# Swapping residues in an antibody Fv against a Desulfitibacter cupin

The target is a cupin type-2 domain-containing protein from Desulfitibacter.

Target sequence: MVKTVDIKNVEWRPHPNPKCVKTYLKPLLTPADDPNLRTALMKIEPGGIIPAHTHETLEFFYFLEGEGIMTKGKVEEKAVPGQGVNVPLGITHGLKNETLYDLVFLSCFAPGNK

Starting Fv, numbered sequentially along each of its heavy and light chains: VH: EVQLVESGGGLIQPGGSLRLSCAASGLNFSLYALSWVRQAPGKGLEWVSVIGYDGRTLYADSVKGRFTISRDNSKNTLYLQMNSLRAEDTAVYYCARIMTLDHSWGQGTLVTVSS VL: DIQMTQSPSSLSASVGDRVTITCQASQDIRFLLNWYQQKPGKAPKLLIYDSDNLETGVPSRFSGSGSGTDFTFTISSLQPEDIATYYCQQRFRMPLTFGQGTRLEIK

Co-folded model of the target and the binder:
Amino acid sequence: MVKTVDIKNVEWRPHPNPKCVKTYLKPLLTPADDPNLRTALMKIEPGGIIPAHTHETLEFFYFLEGEGIMTKGKVEEKAVPGQGVNVPLGITHGLKNETLYDLVFLSCFAPGNK
Amino acid sequence: EVQLVESGGGLIQPGGSLRLSCAASGLNFSLYALSWVRQAPGKGLEWVSVIGYDGRTLYADSVKGRFTISRDNSKNTLYLQMNSLRAEDTAVYYCARIMTLDHSWGQGTLVTVSS
Amino acid sequence: DIQMTQSPSSLSASVGDRVTITCQASQDIRFLLNWYQQKPGKAPKLLIYDSDNLETGVPSRFSGSGSGTDFTFTISSLQPEDIATYYCQQRFRMPLTFGQGTRLEIK
């Protein structure tokens, strides 16, 4: 079934992991919709952090607004609008916002039910 | 090792101007927000200003219009231009990286504003 | 702006004593509260971040707790080198604000 999600009708909610501070999400594609893919619009406010961590899922991020720092393994790099970043299984990654603007990005995880 | 080293402090008369510098090393300077925090003699810490890595700035109300924060990423240097100085601006001025959890502080530079 | 109020303003204790300092925020800051130690003539040093996380290299006698508006900093067994002024600082919203400080002395 074709489903449309309009982000104007979805509320920002705090990230469920308490270690992800000043970080919010709007669910788009959920495990209830499809077990193969989970997506959300994400926001990290100034000074916010998604701590460096690893996943058992493939992750993809696409940056839409604002800027931040992406940890990719042992390296720190800028995260800027228009960049897409894939994170293979087991690779340490994190995000932090060292700017005075919100960092907004699309997050995708596969499989989505993990 | 991250190092932040302030300079440019000194004695100045009310109404005068000073420019503080903070030389940074041991970090990806252009990626971090940097702040000035001051401490009047015998008093607590007061946040003064921040510049994000995006170049945007925010100031404490007590210094707006008189102080300007800036950075030169090619020289790994943070600046604070202080104009129209007042006696209540007398303090040790610290350069600090404190916006997220990556913390670094300089040792401070003393600014004394006195007739 | 978020106002941070520390109690007490000063205290005196003996080596080996348990020391407790409190910090109250004027609004809910969740757990986004740091504790700093500042020794005379030195820059502040981060001890505890985000309420209860010990910074790397900080002795385990230091700890923190709390969330919302009420936070506690504890030294479980006071040592002579712990003479300092201690500050709480919130990082929930700009501007980043500090408590007024607590001066700790050894009897």

All structures here are models, and the binding effects are predicted from them rather than measured.

## Light p.Arg93Asn

Light Arg93, in CDR-L3, grazes target Lys22. Does asparagine send predicted binding up, down, or leave it flat?

Result: Down, so the starting design remains the running best. Asn93 grazes the same lysine, and the contacts do not explain the drop.

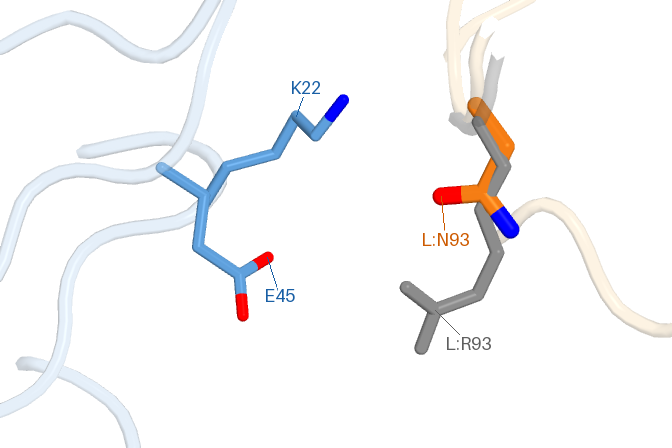
Light p.Arg93Asn, with the old side chain gray, the new one orange, and target Lys22 and Glu45 blue. Throughout, dashed lines are the polar contacts of just the one model drawn; the discussion ignores those that don't recur across predictions.

## Heavy p.Val50Tyr

Heavy Val50, in CDR-H2, rests against target Leu100. Is modelled binding weaker or stronger with tyrosine?

Result: Neither, and valine stays. Tyr50 adds contact with target Thr99 and a hydrogen bond to the Glu98 backbone, but heavy Tyr53 loses its hydrogen bonds, which may cancel the gain.

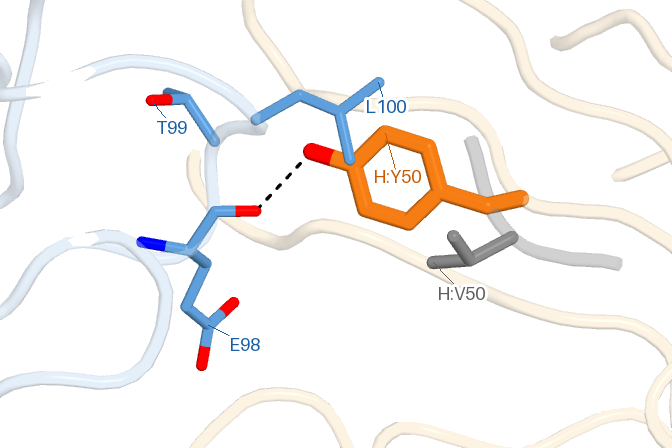
Heavy p.Val50Tyr with target Glu98, Thr99 and Leu100.

## Heavy p.Met99Ser

Heavy Met99, in CDR-H3, nestles against target Pro46, Gly47, Glu98, Thr99 and Leu100. Does serine improve predicted binding?

Result: No, it is far worse. Ser99 only brushes target Gly47 and Glu98, and heavy Tyr32 loses contacts too. Serine is probably too short and polar to fill this space.

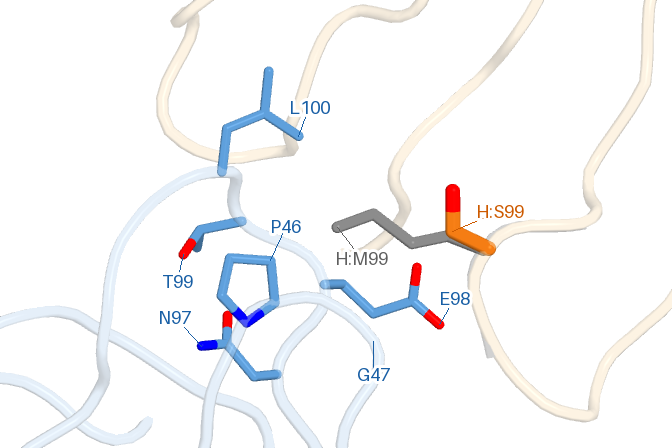
Heavy p.Met99Ser with target Pro46, Gly47, Glu98 and Leu100.

## Heavy p.Tyr32Lys

Heavy Tyr32, in CDR-H1, lies against target Ile69, Lys96 and Glu98 and hydrogen-bonds to Glu76 and Lys96. With lysine, is computed binding up, down, or flat?

Result: Flat, so tyrosine stays. Lys32 forms a salt bridge with target Glu76, as heavy Arg97 does with target Glu98. Lost packing and repulsion from target Lys96 may offset these gains.

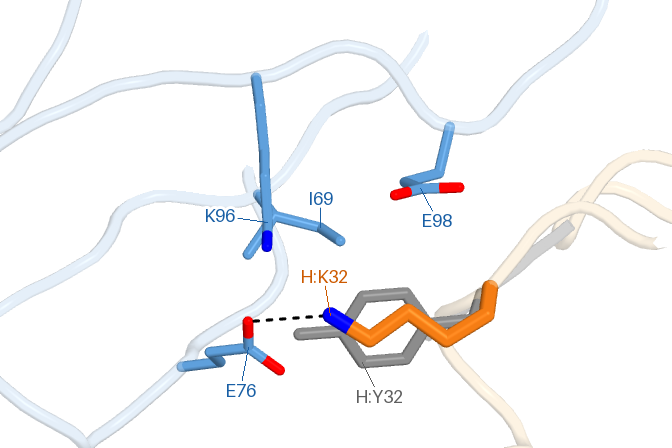
Heavy p.Tyr32Lys with target Ile69, Glu76, Lys96 and Glu98.

## Heavy p.Asp102Arg

Heavy Asp102, in CDR-H3, forms a salt bridge with target Lys96 but sits near the like-charged Glu98. Is expected binding weaker or stronger with arginine?

Result: Weaker. Arg102 pairs with target Glu76 instead and brings positive charge near Lys96, suggesting that the original pairing suits this mixed-charge patch better.

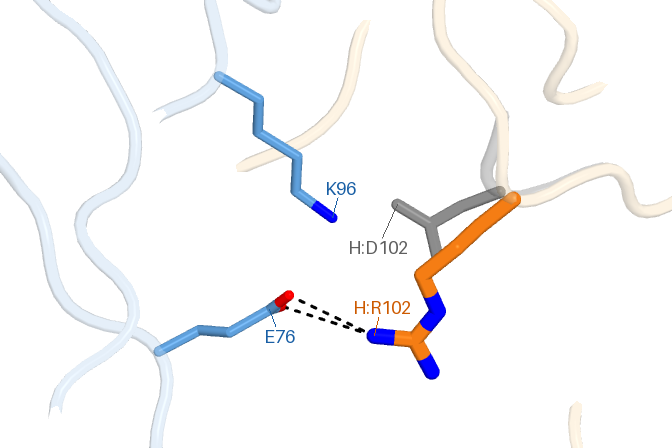
Heavy p.Asp102Arg with target Glu76 and Lys96.

## Light p.Arg91Ser

Light Arg91, in CDR-L3, hydrogen-bonds through its backbone to target Lys22 and through its side chain to the Gly47 backbone. Does serine improve predicted binding?

Result: No, it is about the same, and arginine stays. Ser91 keeps only the bond to target Lys22, so the side-chain bond appears dispensable.

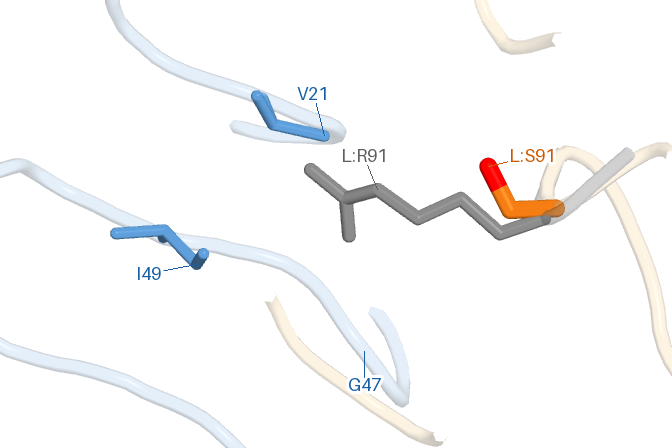
Light p.Arg91Ser with target Val21, Gly47 and Ile49.

## Heavy p.Tyr53Trp

Heavy Tyr53, in CDR-H2, touches target Glu67, Gly68, Ile69, Lys78, Glu98 and Thr99, hydrogen-bonding to the backbones of Gly68 and Glu98. With tryptophan, is modelled binding up, down, or flat?

Result: Down. Trp53 loses target Gly68 and Ile69 while keeping the other contacts. Its larger ring may fit this spot poorly.

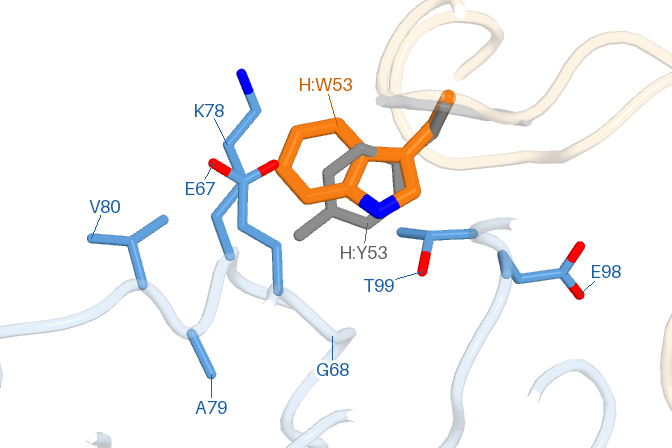
Heavy p.Tyr53Trp with target Glu67, Gly68, Lys78 and Glu98.

## Heavy p.Tyr53Val

The same heavy Tyr53 reaches from target Glu98 across to Glu67 and Gly68. Is predicted binding weaker or stronger with valine?

Result: Stronger, and this variant becomes the running best. Val53 touches only target Lys78 and Glu98, keeping the backbone-to-backbone bond, while heavy Tyr32 loses target Ile69 and Lys96. Those losses do not explain the gain, though relief of crowding might.

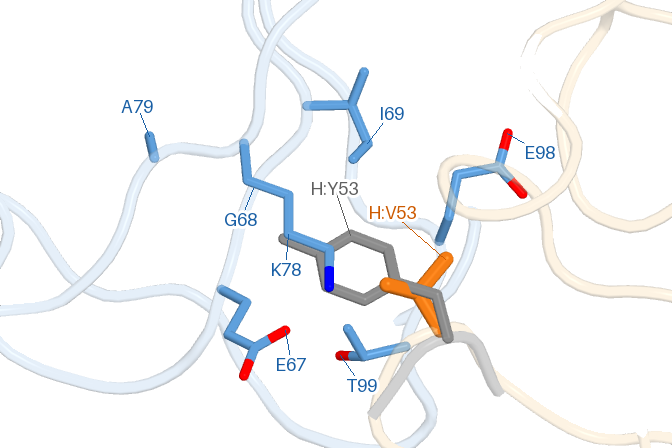
Heavy p.Tyr53Val with target Glu67, Gly68, Lys78 and Glu98.

## Heavy p.Met99Phe

In the running best, heavy Met99 contacts target Pro46, Gly47, Glu98 and Leu100. Does phenylalanine improve computed binding?

Result: No, it is about level, and methionine stays. Phe99 meets the same residues. Taken with the serine variant, this suggests that hydrophobic bulk is what matters here.

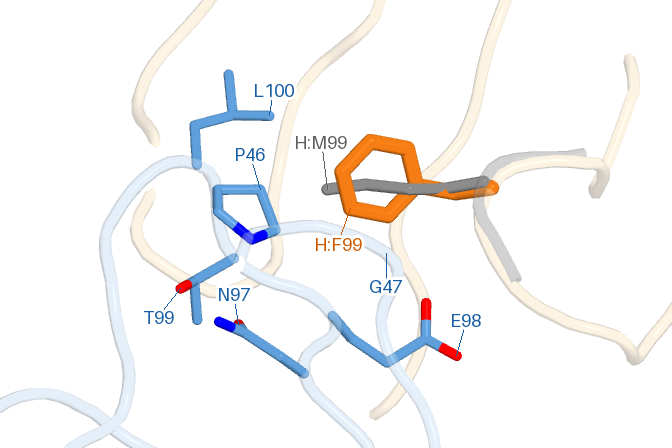
Heavy p.Met99Phe with target Pro46, Gly47, Glu98 and Leu100.

## Light p.Arg91His

Light Arg91 still hydrogen-bonds to target Lys22 and Gly47. With histidine, is expected binding up, down, or flat?

Result: Flat, and the swap is dropped. His91 keeps its backbone bond to target Lys22 but lets go of Gly47, and light Phe92 loses its own backbone bond. Position 91 again looks tolerant.

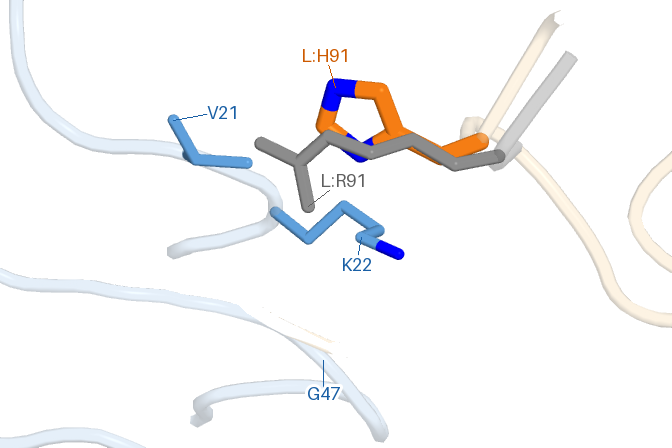
Light p.Arg91His with target Val21, Lys22 and Gly47.

## Heavy p.Val53His

Heavy Val53 sits against target Lys78 and Glu98. Is modelled binding weaker or stronger with histidine?

Result: Neither, so valine stays. His53 hydrogen-bonds to target Glu67, and heavy Tyr32 regains its contacts. Meanwhile heavy Asp54 and Met99 lose hold of target Leu100, perhaps evening the trade.

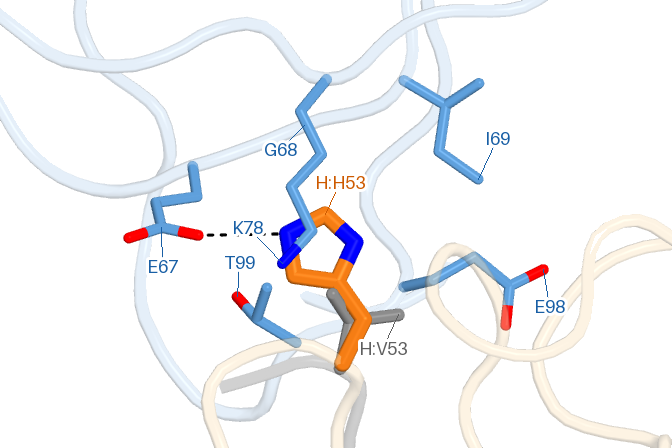
Heavy p.Val53His with target Glu67, Gly68, Lys78 and Glu98.

## Heavy p.Val53Lys

Heavy Val53 offers target Lys78 a short, uncharged neighbor. Does lysine improve predicted binding?

Result: No, it falls sharply. Lys53 gains a salt bridge with target Glu67 but lies close to Lys78. Repulsion and the cost of fitting a long, charged side chain probably outweigh the bridge.

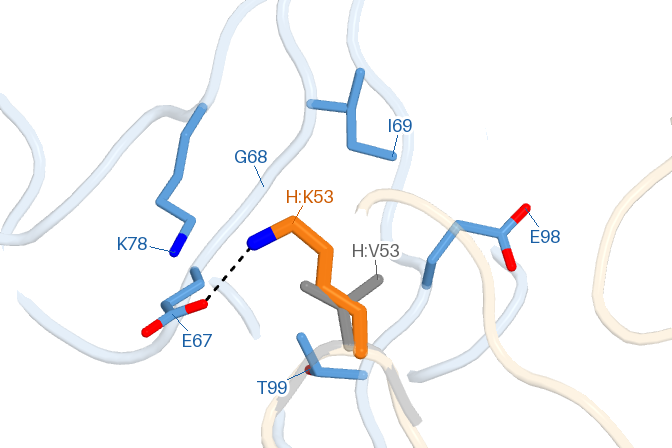
Heavy p.Val53Lys with target Glu67, Ile69, Lys78 and Glu98.

## Light p.Phe92Trp

Light Phe92, in CDR-L3, holds target Lys22 through a backbone hydrogen bond. With tryptophan, is computed binding up, down, or flat?

Result: Up, and the swap joins heavy Val53 in the running best. Trp92 keeps the bond and also leans against target Lys22. The broader ring likely covers the lysine's long side chain better.

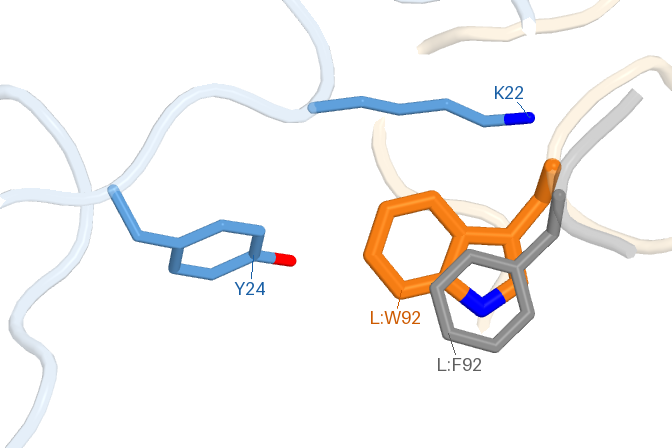
Light p.Phe92Trp with target Lys22 and Tyr24.

## Heavy p.Val53Ala

Heavy Val53 now engages only target Glu98, through packing and a backbone-to-backbone bond. Is predicted binding weaker or stronger with alanine?

Result: Stronger, making this variant the running best. Ala53 keeps both interactions, and heavy Tyr32 recovers target Ile69 and Lys96, including the hydrogen bond to the lysine. A methyl group may leave neighboring residues more room to settle.

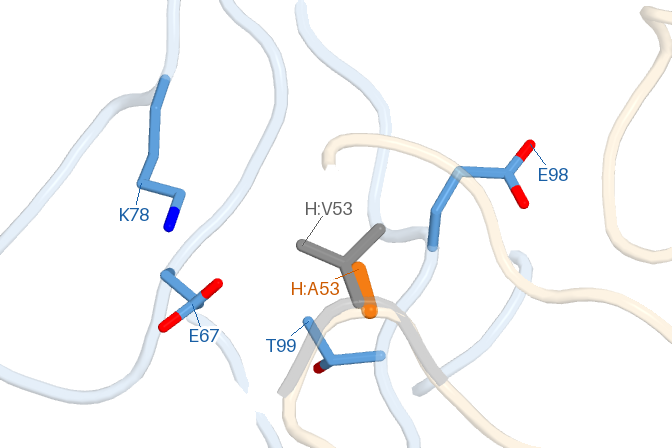
Heavy p.Val53Ala with target Glu67, Lys78, Glu98 and Thr99.

## Heavy p.Asn28Arg

Heavy Asn28, in CDR-H1, just skims target Glu76. Does arginine improve expected binding?

Result: No, it hardly moves, and asparagine stays. Arg28 hydrogen-bonds to the backbone of target Glu76, but pinning down a flexible side chain may cost as much as the bond returns.

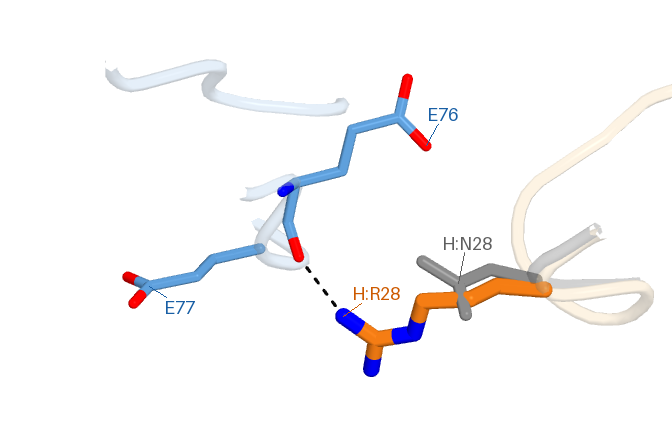
Heavy p.Asn28Arg with target Glu76 and Glu77.

## Heavy p.Gly52Arg

Heavy Gly52, in CDR-H2, makes glancing contact with target Glu98, Thr99 and Leu100. With arginine, is modelled binding up, down, or flat?

Result: Down by a wide margin. Arg52 presses against target Thr99 and Leu100, while heavy Val50 and Met99 lose that leucine. New hydrogen bonds elsewhere apparently cannot replace the displaced hydrophobic packing.

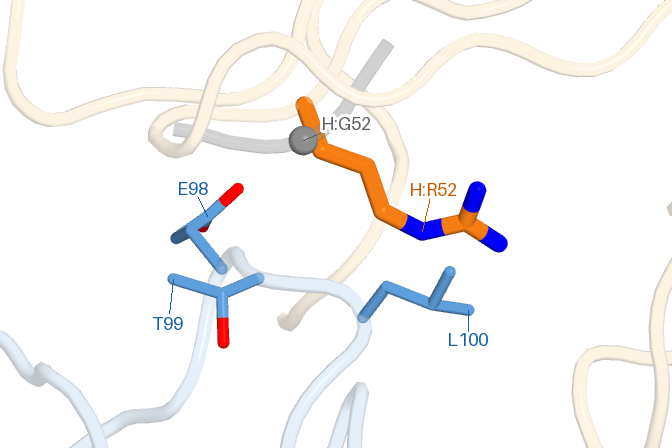
Heavy p.Gly52Arg with target Glu98, Thr99 and Leu100.

## Heavy p.Tyr32Val

Heavy Tyr32 now contacts target Ile69, Glu76, Lys96 and Glu98, with hydrogen bonds to Glu76 and Lys96. Is computed binding weaker or stronger with valine?

Result: Weaker. Val32 merely brushes target Glu98, though heavy Arg97 gains a salt bridge there. Unlike tyrosine or lysine, valine offers target Glu76 no polar partner, which may explain the loss.

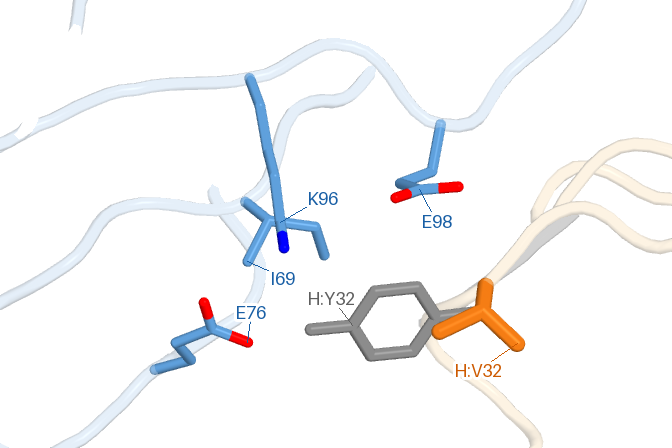
Heavy p.Tyr32Val with target Ile69, Glu76, Lys96 and Glu98.

## Heavy p.Leu101Arg

Heavy Leu101, in CDR-H3, rests against target Ile49. Does arginine improve predicted binding?

Result: No, it is about the same, and leucine stays. Arg101 keeps the contact, its hydrocarbon stem presumably standing in for leucine.

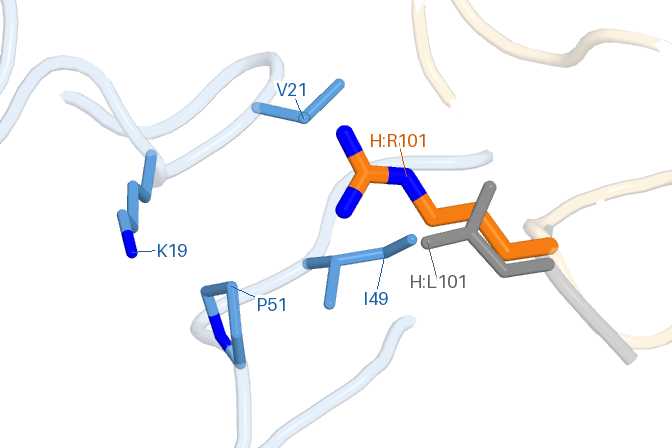
Heavy p.Leu101Arg with target Lys19, Val21, Ile49 and Pro51.

## Heavy p.Tyr53Ala / light p.Phe92Trp

The overall best design carries these two swaps. Its interface is modelled with confidence, and it is predicted to bind far better than the starting design.

Final sequence: VH: EVQLVESGGGLIQPGGSLRLSCAASGLNFSLYALSWVRQAPGKGLEWVSVIGADGRTLYADSVKGRFTISRDNSKNTLYLQMNSLRAEDTAVYYCARIMTLDHSWGQGTLVTVSS VL: DIQMTQSPSSLSASVGDRVTITCQASQDIRFLLNWYQQKPGKAPKLLIYDSDNLETGVPSRFSGSGSGTDFTFTISSLQPEDIATYYCQQRWRMPLTFGQGTRLEIK

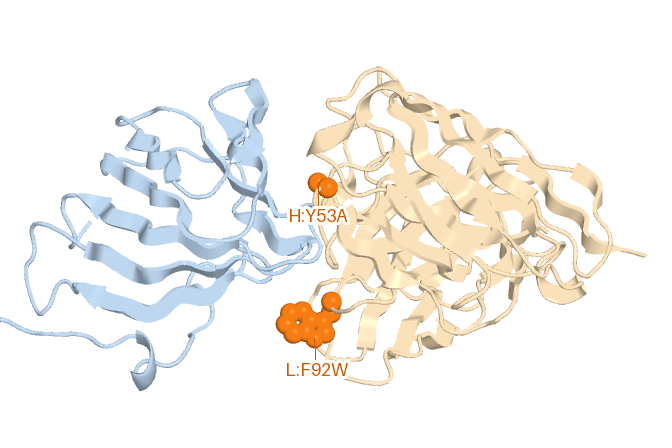
The final complex, with the target pale blue, the binder pale orange, and the side chains changed by heavy p.Tyr53Ala / light p.Phe92Trp as orange spheres.

## What does this target want from a binder?

The predictions favor a close fit around target Glu98 to Leu100. Heavy Ala33, Ala53 and Thr100 hydrogen-bond to target Glu98, while heavy Val50 and a large hydrophobic residue at heavy 99, methionine or phenylalanine, cover target Leu100. Alanine does best of the residues tried at heavy 53, although histidine's tie with valine suggests that size is not everything.

They also favor a long side chain with a polar tip at heavy 32 to reach target Glu76, aspartate at heavy 102 opposite target Lys96, and tryptophan at light 92 against target Lys22. Heavy 28, heavy 101 and light 91 tolerate the swaps tried.

They disfavor arginine at heavy 52 or 102, lysine or tryptophan at heavy 53, short side chains at heavy 32 or 99, and asparagine at light 93. In these models, an added salt bridge or hydrogen bond is no guarantee of a gain, especially when it disturbs the packing nearby.